Scientist: Let's start from the design and how it sits. The target is Beta-Ig-H3/fasciclin from Ktedonobacter, possibly one domain of it: MFTPFHTKREKLMERIIDILEERSYPYTFHDLDALVRAVGLEYLLQEDTQITLFAPHDQVLNELKDVNEFDLLRHLSKLKYLLDYHIVPERISLADLRREAEQSHSTTIQLQTSTGRLLTIDMRNPMRVGGVPVLEADLFASNGVIHTLDGLLMPPDLDLKEFLQPGGQHRASVYNPDELMRYEAQGPGA
The starting binder, a 64-residue minibinder, is: MSEEERLMRAAQEIFMEILGDKNFRVTPEDEEVLRRLEEKRGSNPEAAGAFEILRNLFDHLRRR

Co-folded model of the target and the binder:
């Protein structure tokens, strides 16, 4: 059976969602692919609207997959907000970032994410997005660009505790002890 | 634990397994969970949300 041929450029330019599904080296994005589909964001990654995705690779999300500690299905609106914080609604390549840094005479750049919140890009080596190292930049797609992250971007008004199972007296096994100790004596108040 | 609580826990477990497994395959047991979520969605908002999520994911996974 013959597959219809398209122009060479159309065949070579995958969409962002296709990259998340299909990329096998050096980093995979199966967790992120499933998360964006769960919250209904996959259509944005398929359309011809140019975006930038700051994509945590699969190893980053392992701590959220403990079913005894986290219940992501119960907190979908927060999960969507978290994922929107990884999206900038324009195509921004590494070259674009370098030009902006030169024009502003700064090593940092601020980008507005789909949440409306700002995300700070540190252009020094290694490049950091919201304090998170970029592992691989400029994965170009037909509808944007992906930059691979070695961490999860947390909006300043969201905390991983928001995703805990009800009755979270038992802390997640992968929690950050420093975060737990910050205002421990303060009490949650709610 | 109530039948609805067991159903929601099963839905949660399926979702987390999908996240952890590039090669996840939908089983007949998983399809039964989806079917039961559909039955409860008119009376249980959490079941309605879980149904929409898992249906979308299963539709994608079946196409692989």
């Amino acid at each position: 059976m013959f597959t219809p041929f398209h122009t060479k450029r159309e065949k070579l330019m995958e969409r962002i969602i296709d990259i998340l599904e299909e990329r096998s080296y050096p980093y995979t994005f199966h967790d992120l692919d499933a998360l964006v589909r769960a919250v209904g964001l996959e259509y944005l990654l398929q359309e011809d609207t140019q975006i930038t995705l700051f994509a945590p690779h699969d190893q980053v999300l392992n701590e959220l997959k403990d079913v005894n500690e986290f219940d992501l299905l119960r907190h979908l609106s927060k999960l969507k907000y978290l994922l929107d914080y990884h999206i900038v609604p324009e195509r921004i390549s590494l070259a674009d970032l370098r030009r902006e840094a030169e024009q502003s005479h700064s090593t940092t750049i601020q980008l507005q994410t789909s949440t409306g919140r700002l995300l700070t890009i540190d252009m020094r080596n290694p490049m950091r997005v919201g304090g998170v190292p970029v592992l691989e930049a400029d994965l170009f797609a037909s509808n944007g660009v992906i930059h691979t992250l070695d961490g999860l971007l947390m909006p300043p008004d969201l905390d991983l505790k928001e995703f805990l199972q009800p009755g979270g007296q038992h802390r997640a096994s992968v929690y950050n002890p420093d975060e737990l100790m910050r205002y421990e004596a303060q009490g949650p108040g709610a | 634990m109530s039948e609805e609580e067991r159903l929601m826990r099963a839905a949660q477990e399926i979702f987390m397994e999908i996240l952890g497994d590039k090669n996840f395959r939908v089983t007949p047991e998983d399809e039964e969970v989806l079917r039961r979520l559909e039955e409860k969605r008119g009376s249980n908002p959490e079941a309605a949300g879980a149904f929409e999520i898992l249906r979308n994911l299963f539709d994608h996974l079946r196409r692989r």

Colleague: Everything here, poses and binding outcomes alike, is computed from predicted structures; nobody has measured any of it. In the model, the binder lays helices 1 and 3 on the target. From helix 1, F15, M16 and L19 cover a greasy patch that includes the target's A38, L72 and L73, while Q12 reaches D71 and Q165. From helix 3, I53 and L57 add more greasy contact, E46 forms a salt bridge with the target's R74, and H60 hydrogen-bonds to its E21. K22, in a loop, rests on H30.

Scientist: The first step pairs K22I with R64A. K22 lies against the target's H30, and R64 only grazes E21, H30 and D33. Does the pair compromise binding relative to the starting design?

Colleague: No, predicted binding matches it, so the start remains the current lead. I22 still lies against H30, and A64 makes no lasting contact. Probably little changes because R64 had little to lose and K22's contact survives the loss of charge.

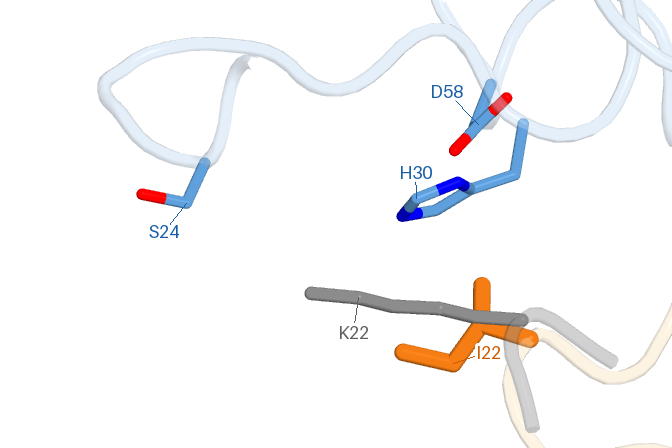
Close-up of K22I, with the old side chain gray, the new one orange and the target's S24, H30 and D58 blue. Dashes in these pictures mark polar contacts in a single prediction; the text goes by what most predictions agree on, which may be fewer bonds.

Scientist: Next is E46Q, on its own. E46 holds the salt bridge with the target's R74. Keep, cut, or indifferent?

Colleague: Indifferent; predicted binding is flat, and the swap isn't carried forward. Q46 gives up the charge but hydrogen-bonds to R74. That remaining polar contact may be enough to make up for the lost salt bridge.

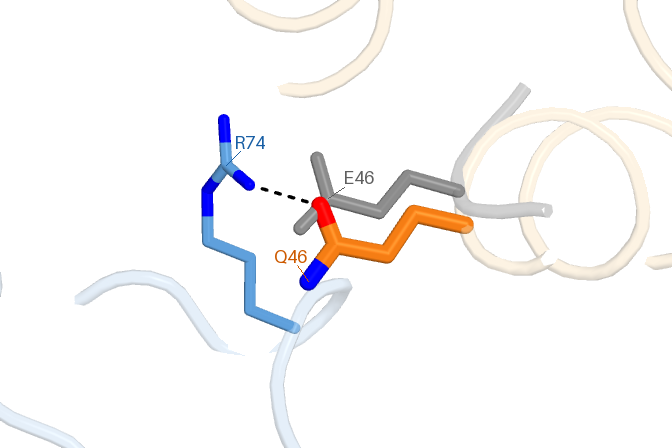
Close-up of E46Q beside the target's R74.

Scientist: Then Q12Y with L57Y. Q12 touches D71 and L73 and hydrogen-bonds to Q165; L57 sits against A34 and R37. Would two tyrosines set this binder back?

Colleague: No, it's more like standing still: predicted binding is level, and the lead stays. The pose shifts, though. Y12 only brushes F70, L72 and L73, while Y57 sits on R37 and A38. M16 trades V67 and L72 for K65, F15 leaves A38, and the side chain of N56 gains a hydrogen bond to A38's backbone. Gains and losses plausibly cancel.

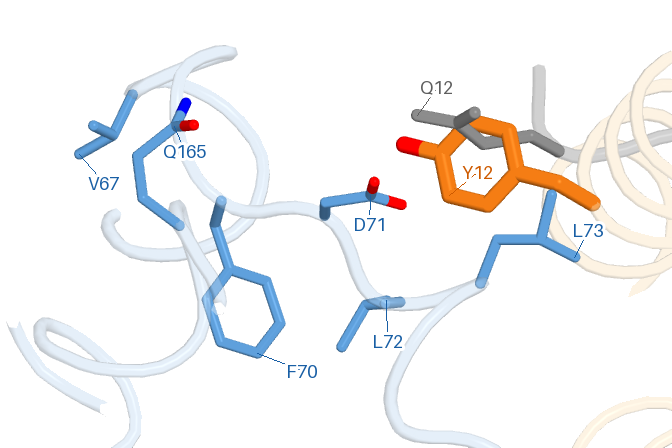
Close-up of Q12Y, with the target's V67, F70, D71, L72, L73 and Q165 drawn.

Scientist: Back to the loop, with K22L and R64S. The old contacts are the same: K22 on H30, R64 grazing E21, H30 and D33. Does this pair compromise binding?

Colleague: No, it's predicted to match the current lead, which stays as it is. L22 keeps the contact with H30, and S64 holds nothing steadily. As with the isoleucine version, a greasy side chain seems able to replace lysine's contact here.

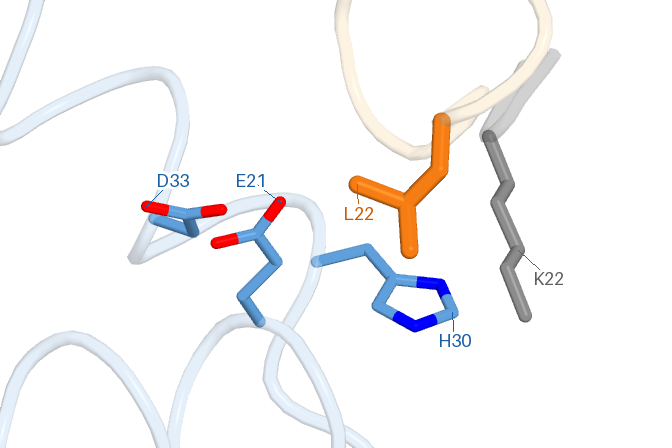
Close-up of K22L, with the old binder laid onto the new pose and the target's E21, H30 and D33 drawn.

Scientist: Now A11R with L19F. A11 just grazes L73, whereas L19 is well buried against D31, A34, L35 and K65. What's your call?

Colleague: Cut; predicted binding worsens, and both swaps are dropped. The model gives no pose worth trusting, so there are no new contacts to read. The larger phenylalanine may not fit where L19 sat, but the bulky, charged arginine arrived with it, and the two can't be separated.

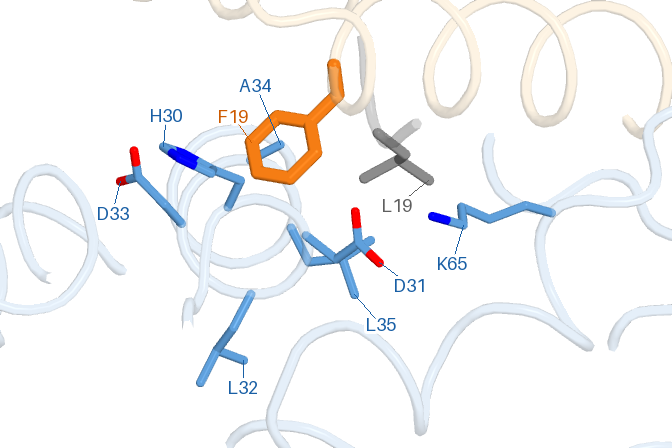
Close-up of L19F, with the variant laid onto the earlier design's pose and target residues including D31, A34, L35 and K65 drawn.

Scientist: Q12Y comes back, this time alone. Q12 still has D71, L73 and the hydrogen bond to Q165. Would that be a step backward?

Colleague: Neither backward nor forward; predicted binding is about the same, and Q12 stays. Y12 now lies against E69, F70 and L73, and its side chain hydrogen-bonds to E69's backbone. The pose shifts much as it did with the double swap. Tyrosine probably offsets the lost contacts with new ones, both greasy and polar.

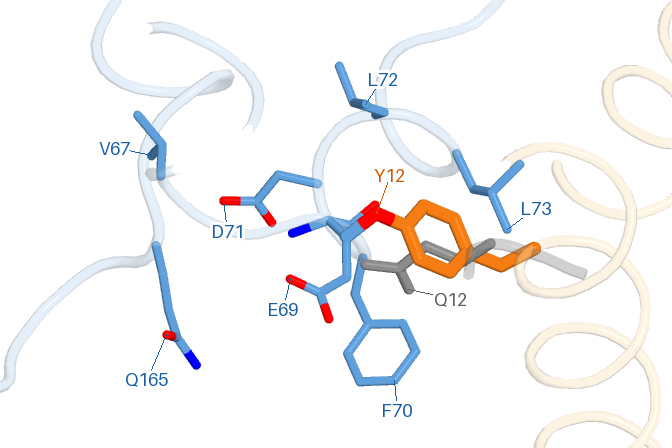
Close-up of Q12Y made alone, with target residues including E69, F70, D71, L73 and Q165 drawn.

Scientist: On helix 3, I53Q and H60Y come together. I53 packs against A38, L73 and L76; H60 hydrogen-bonds to E21 and touches R37. Does this pair compromise binding?

Colleague: No, it's a predicted improvement, so both swaps are carried forward and this becomes the current lead. Q53 keeps all three greasy contacts and adds a side-chain hydrogen bond to L73's backbone. Y60 keeps E21 and R37. Elsewhere E5 gains a salt bridge with R74, while M16 and L19 lose some packing. The added polar contacts likely help, but nothing here says which swap matters more.

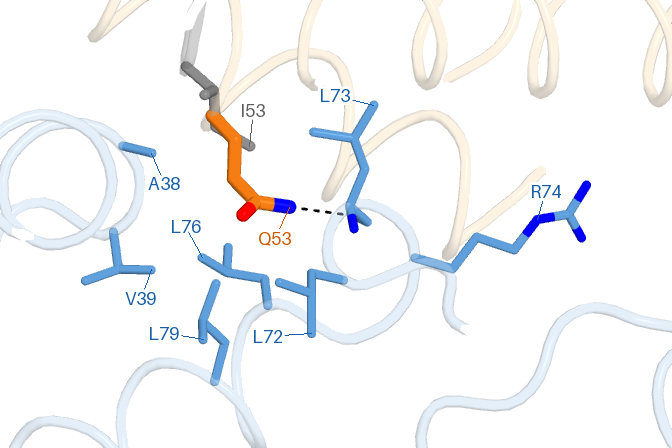
Close-up of I53Q, with target residues including A38, L72, L73 and L76 drawn.

Scientist: From that lead, L57M alone. L57 now sits against A34 and A38. Keep, cut, or indifferent?

Colleague: Cut; predicted binding drops a long way, and L57 stays. No reliable pose comes back. Methionine is greasy and of similar size, so the contacts don't explain so large a fall. At most, the site seems sensitive to side-chain shape.

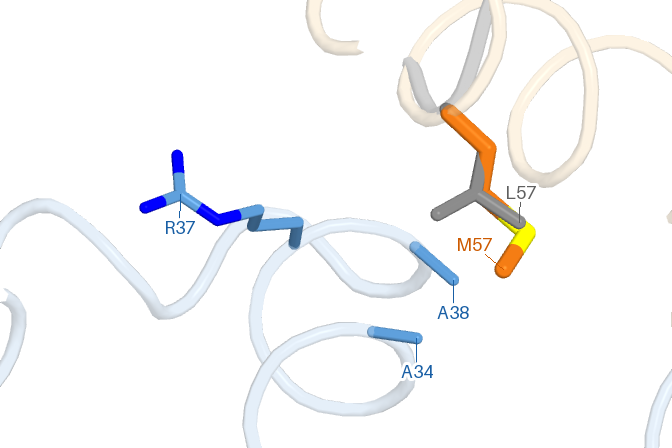
Close-up of L57M, with the variant laid onto the earlier design's pose and the target's A34, R37 and A38 drawn.

Scientist: Q12G with L19M, then. Q12's side chain now hydrogen-bonds to F70's backbone and to Q165, and touches D71. L19 packs on D31, L35 and K65, and its backbone hydrogen-bonds to K65. Is this a step backward?

Colleague: Yes, and a big one: predicted binding is far worse, so neither swap is kept. The pose can't be trusted. Glycine has no side chain to replace Q12's polar contacts, which may be part of it, but L19M could be just as responsible.

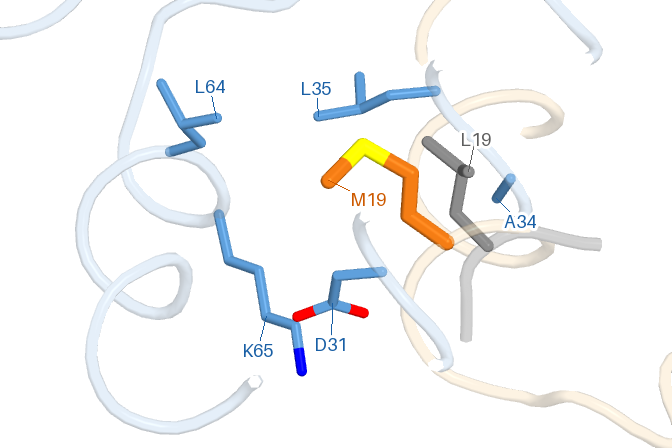
Close-up of L19M, with the target's D31, A34, L35, L64 and K65 drawn.

Scientist: K22R and E46M are next. K22 is still on H30, and E46 both packs on R74 and forms a salt bridge with it. Does the pair compromise binding?

Colleague: Yes, severely, according to the prediction, and the lead is unchanged. There's no dependable pose to inspect. Methionine can neither pair with R74's charge nor hydrogen-bond to it as glutamine did, so E46M is a reasonable suspect, though K22R isn't cleared.

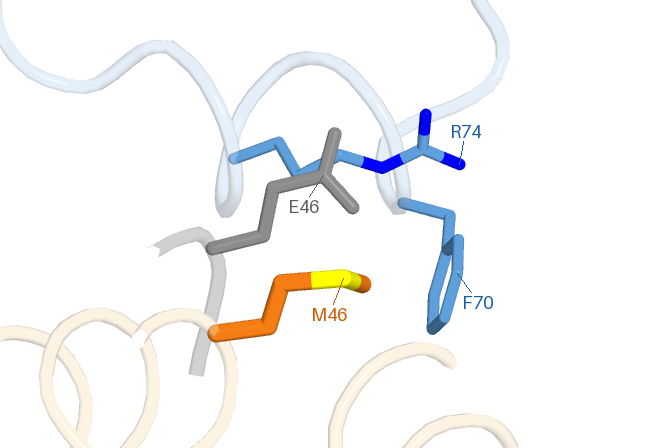
Close-up of E46M, with the target's F70 and R74 drawn.

Scientist: Now Y60N by itself. Y60 hydrogen-bonds to E21 and packs on R37. Your call?

Colleague: Cut; binding is predicted to be far worse, and Y60 stays. The pose is lost here too. Asparagine is polar but short and has no aromatic ring, so it probably can't cover R37 and reach E21 together.

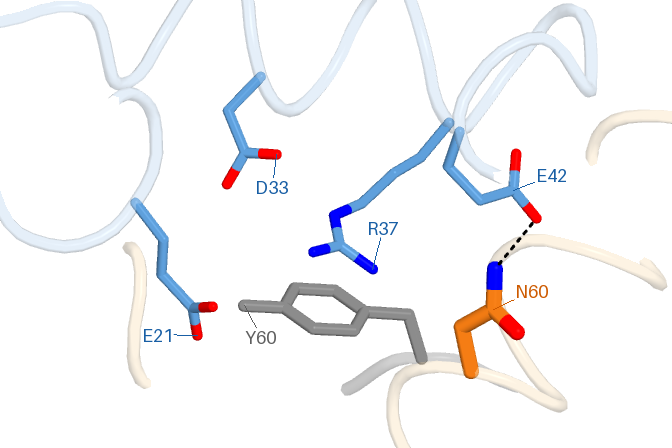
Close-up of Y60N, with the target's E21, D33, R37 and E42 drawn.

Scientist: F15L with K22R. F15 packs on L35 and L73, and K22 on H30. Would this set the binder back?

Colleague: Yes, predicted binding worsens, and both swaps are dropped. This time the pose is readable. L15 keeps L73 but loses L35, and R22 still touches H30. Farther off, E52 loses L76 and Q53 loses its hydrogen bond to L73's backbone. The smaller leucine likely covers less greasy surface, though the swaps came as a pair.

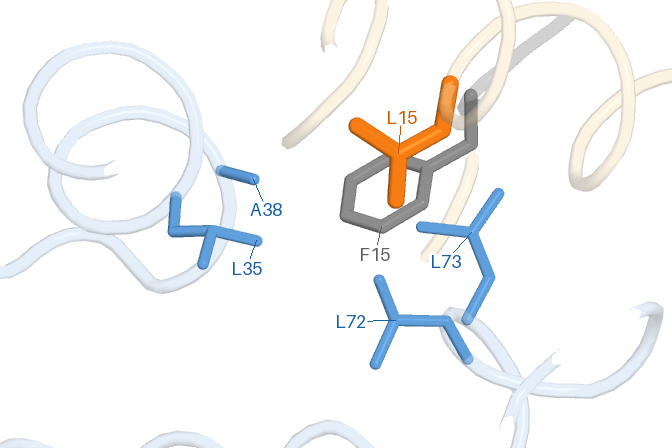
Close-up of F15L, with the target's L35, A38, L72 and L73 drawn.

Scientist: A50Q with L57I. A50 packs on L73, and L57 on A34 and A38. Does that compromise binding?

Colleague: Yes, by a wide margin in the prediction, so the current lead holds. No pose is credible. Glutamine may be too big where a small alanine meets L73, but L57I changes a sensitive position as well, so the blame stays shared.

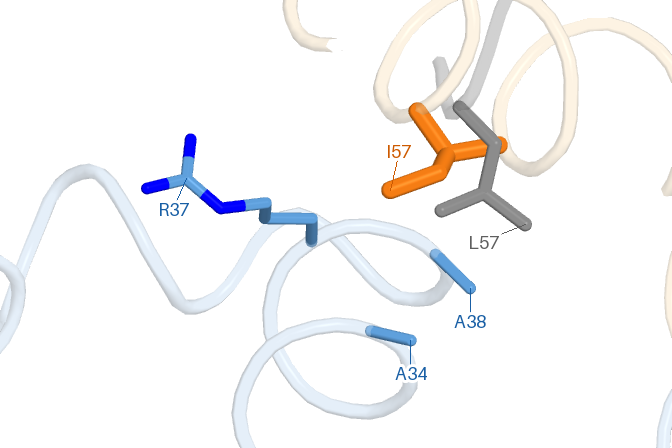
Close-up of L57I, with the target's A34, R37 and A38 drawn.

Scientist: L57V, alone this time, with the same old contacts to A34 and A38. Keep, cut, or indifferent?

Colleague: Cut; predicted binding worsens, though not as drastically as with methionine. V57 keeps A38 but loses A34. The hydrogen bonds from R9 to Q165 and from Q53 to L73's backbone go too. Valine is shorter than leucine, which probably explains the lost contact with A34.

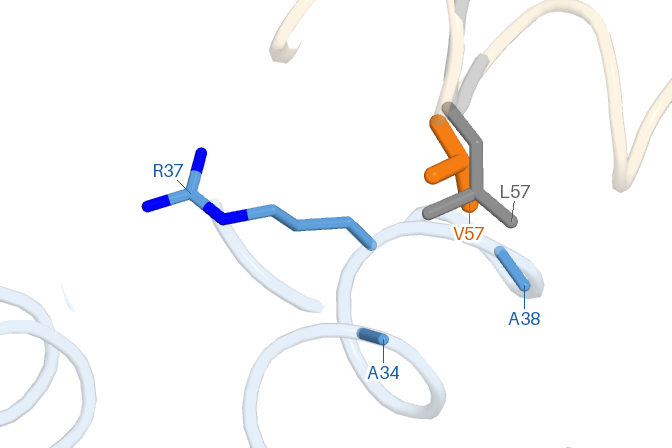
Close-up of L57V, with the target's A34, R37 and A38 drawn.

Scientist: G49S, also alone. G49 does little more than graze L73 and L76. Would a serine be a step backward?

Colleague: No, a large step forward: predicted binding is far better, and G49S is carried into a new current lead. S49's side chain hydrogen-bonds to the backbones of L73, H75 and L76, and it packs on R74. A50's backbone now hydrogen-bonds to L73's, and Q53 also reaches L72's backbone. A small hydroxyl seems well suited to this stretch of exposed backbone.

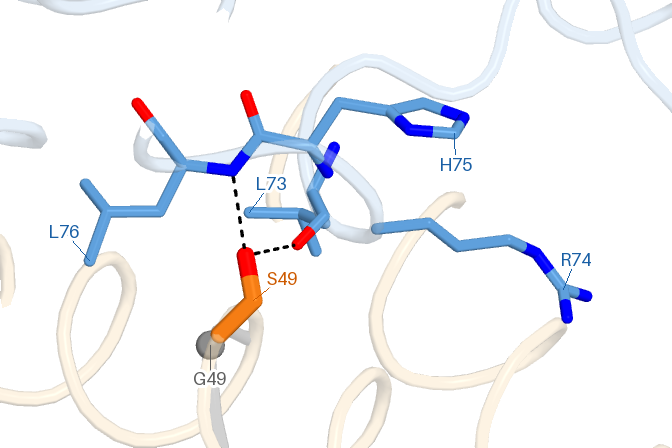
Close-up of G49S, with the target's L73, R74, H75 and L76 drawn.

Scientist: From there, E46R with L57F. E46 has its salt bridge with R74, and L57 its contacts with A34 and A38. Does the pair compromise binding?

Colleague: Yes, badly, by the prediction, and neither swap stays. No trustworthy pose emerges. Arginine would put like charge next to R74, a likely problem, but L57F may contribute as well.

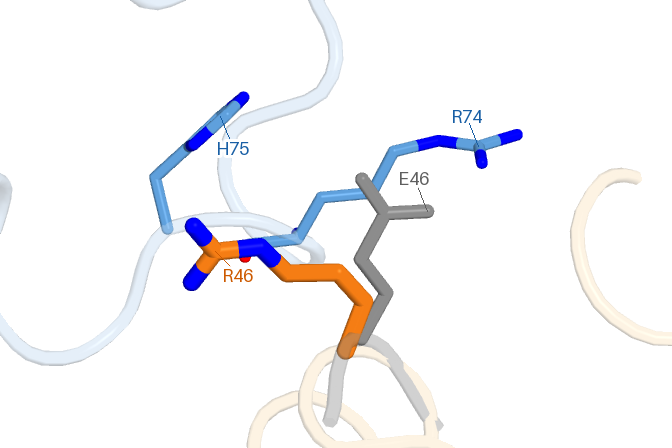
Close-up of E46R, with the variant laid onto the earlier design's pose and the target's R74 and H75 drawn.

Scientist: Q12K with E52I. Q12 hydrogen-bonds to F70's backbone and touches D71, and E52 packs on L76. What's your call?

Colleague: Keep; binding is predicted to improve, and both swaps join the current lead. K12's side chain hydrogen-bonds to the backbones of N68 and F70. I52 still packs on L76, where S49 now packs too. A greasy side chain should suit L76 better than a charged one, but the pair doesn't show which swap brings the gain.

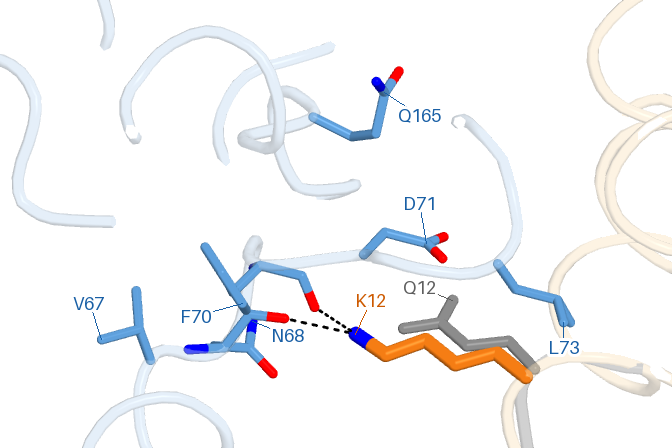
Close-up of Q12K, with target residues including N68, F70, D71 and Q165 drawn.

Scientist: And M1T? M1 has no steady contact with the target. Is that a step backward?

Colleague: No, just standing still: predicted binding is flat, and M1 stays. T1 makes no steady contact either, so there's little reason to expect a change.

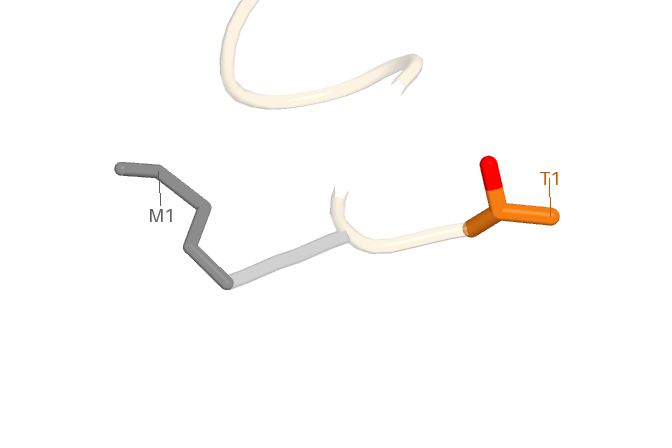
Close-up of M1T, with the old binder laid onto the new pose and no target residue close enough to be drawn.

Scientist: So which design comes out on top?

Colleague: The one carrying I53Q, H60Y, G49S, Q12K and E52I. It's predicted to bind far better than the start, with a confidently modelled interface, though whether it really binds is unknown. Its sequence is: MSEEERLMRAAKEIFMEILGDKNFRVTPEDEEVLRRLEEKRGSNPEAASAFIQLRNLFDYLRRR

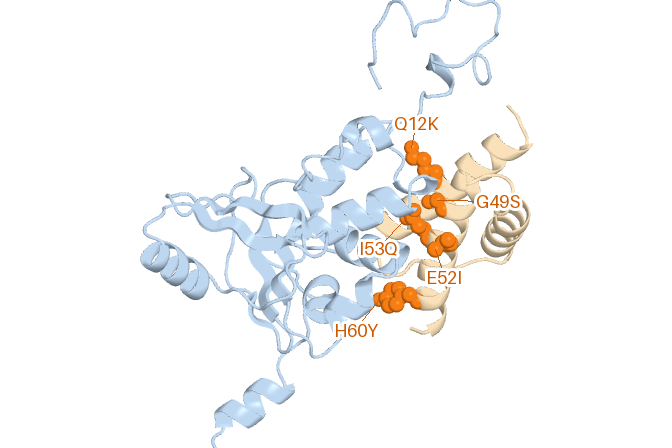
The whole final complex, with the target pale blue, the binder pale orange and the side chains that differ from the start shown as orange spheres.

Scientist: What does this target want from a binder, then?

Colleague: The predictions favor greasy packing framed by well-placed polar contacts. The clearest lesson is at position 49: a small hydroxyl side chain that meets the target's backbone around L73 to L76. At 60, they favor tyrosine, which pairs with E21 and covers R37; asparagine fails there alone.

Position 57 wants leucine against A34 and A38. Methionine and valine each hurt alone, and isoleucine and phenylalanine appear only in losing pairs. Tyrosine was tolerated there, but only in the starting pose and alongside Q12Y.

Near R74, keep an acid at 46. Glutamine held level in the start, while methionine and arginine sit in pairs that fail. F15, L19 and A50 also look worth keeping, with less certainty, since their swaps were never tested alone.

Glutamine at 53, lysine at 12 and isoleucine at 52 belong to winning pairs, so their separate shares are unknown. At 22, isoleucine and leucine do as well as lysine beside H30, while arginine appears only in losing pairs. Positions 1 and 64 carry little of the interface. Above all, avoid losing polar partners for R74 and E21, or reshaping the leucine at 57.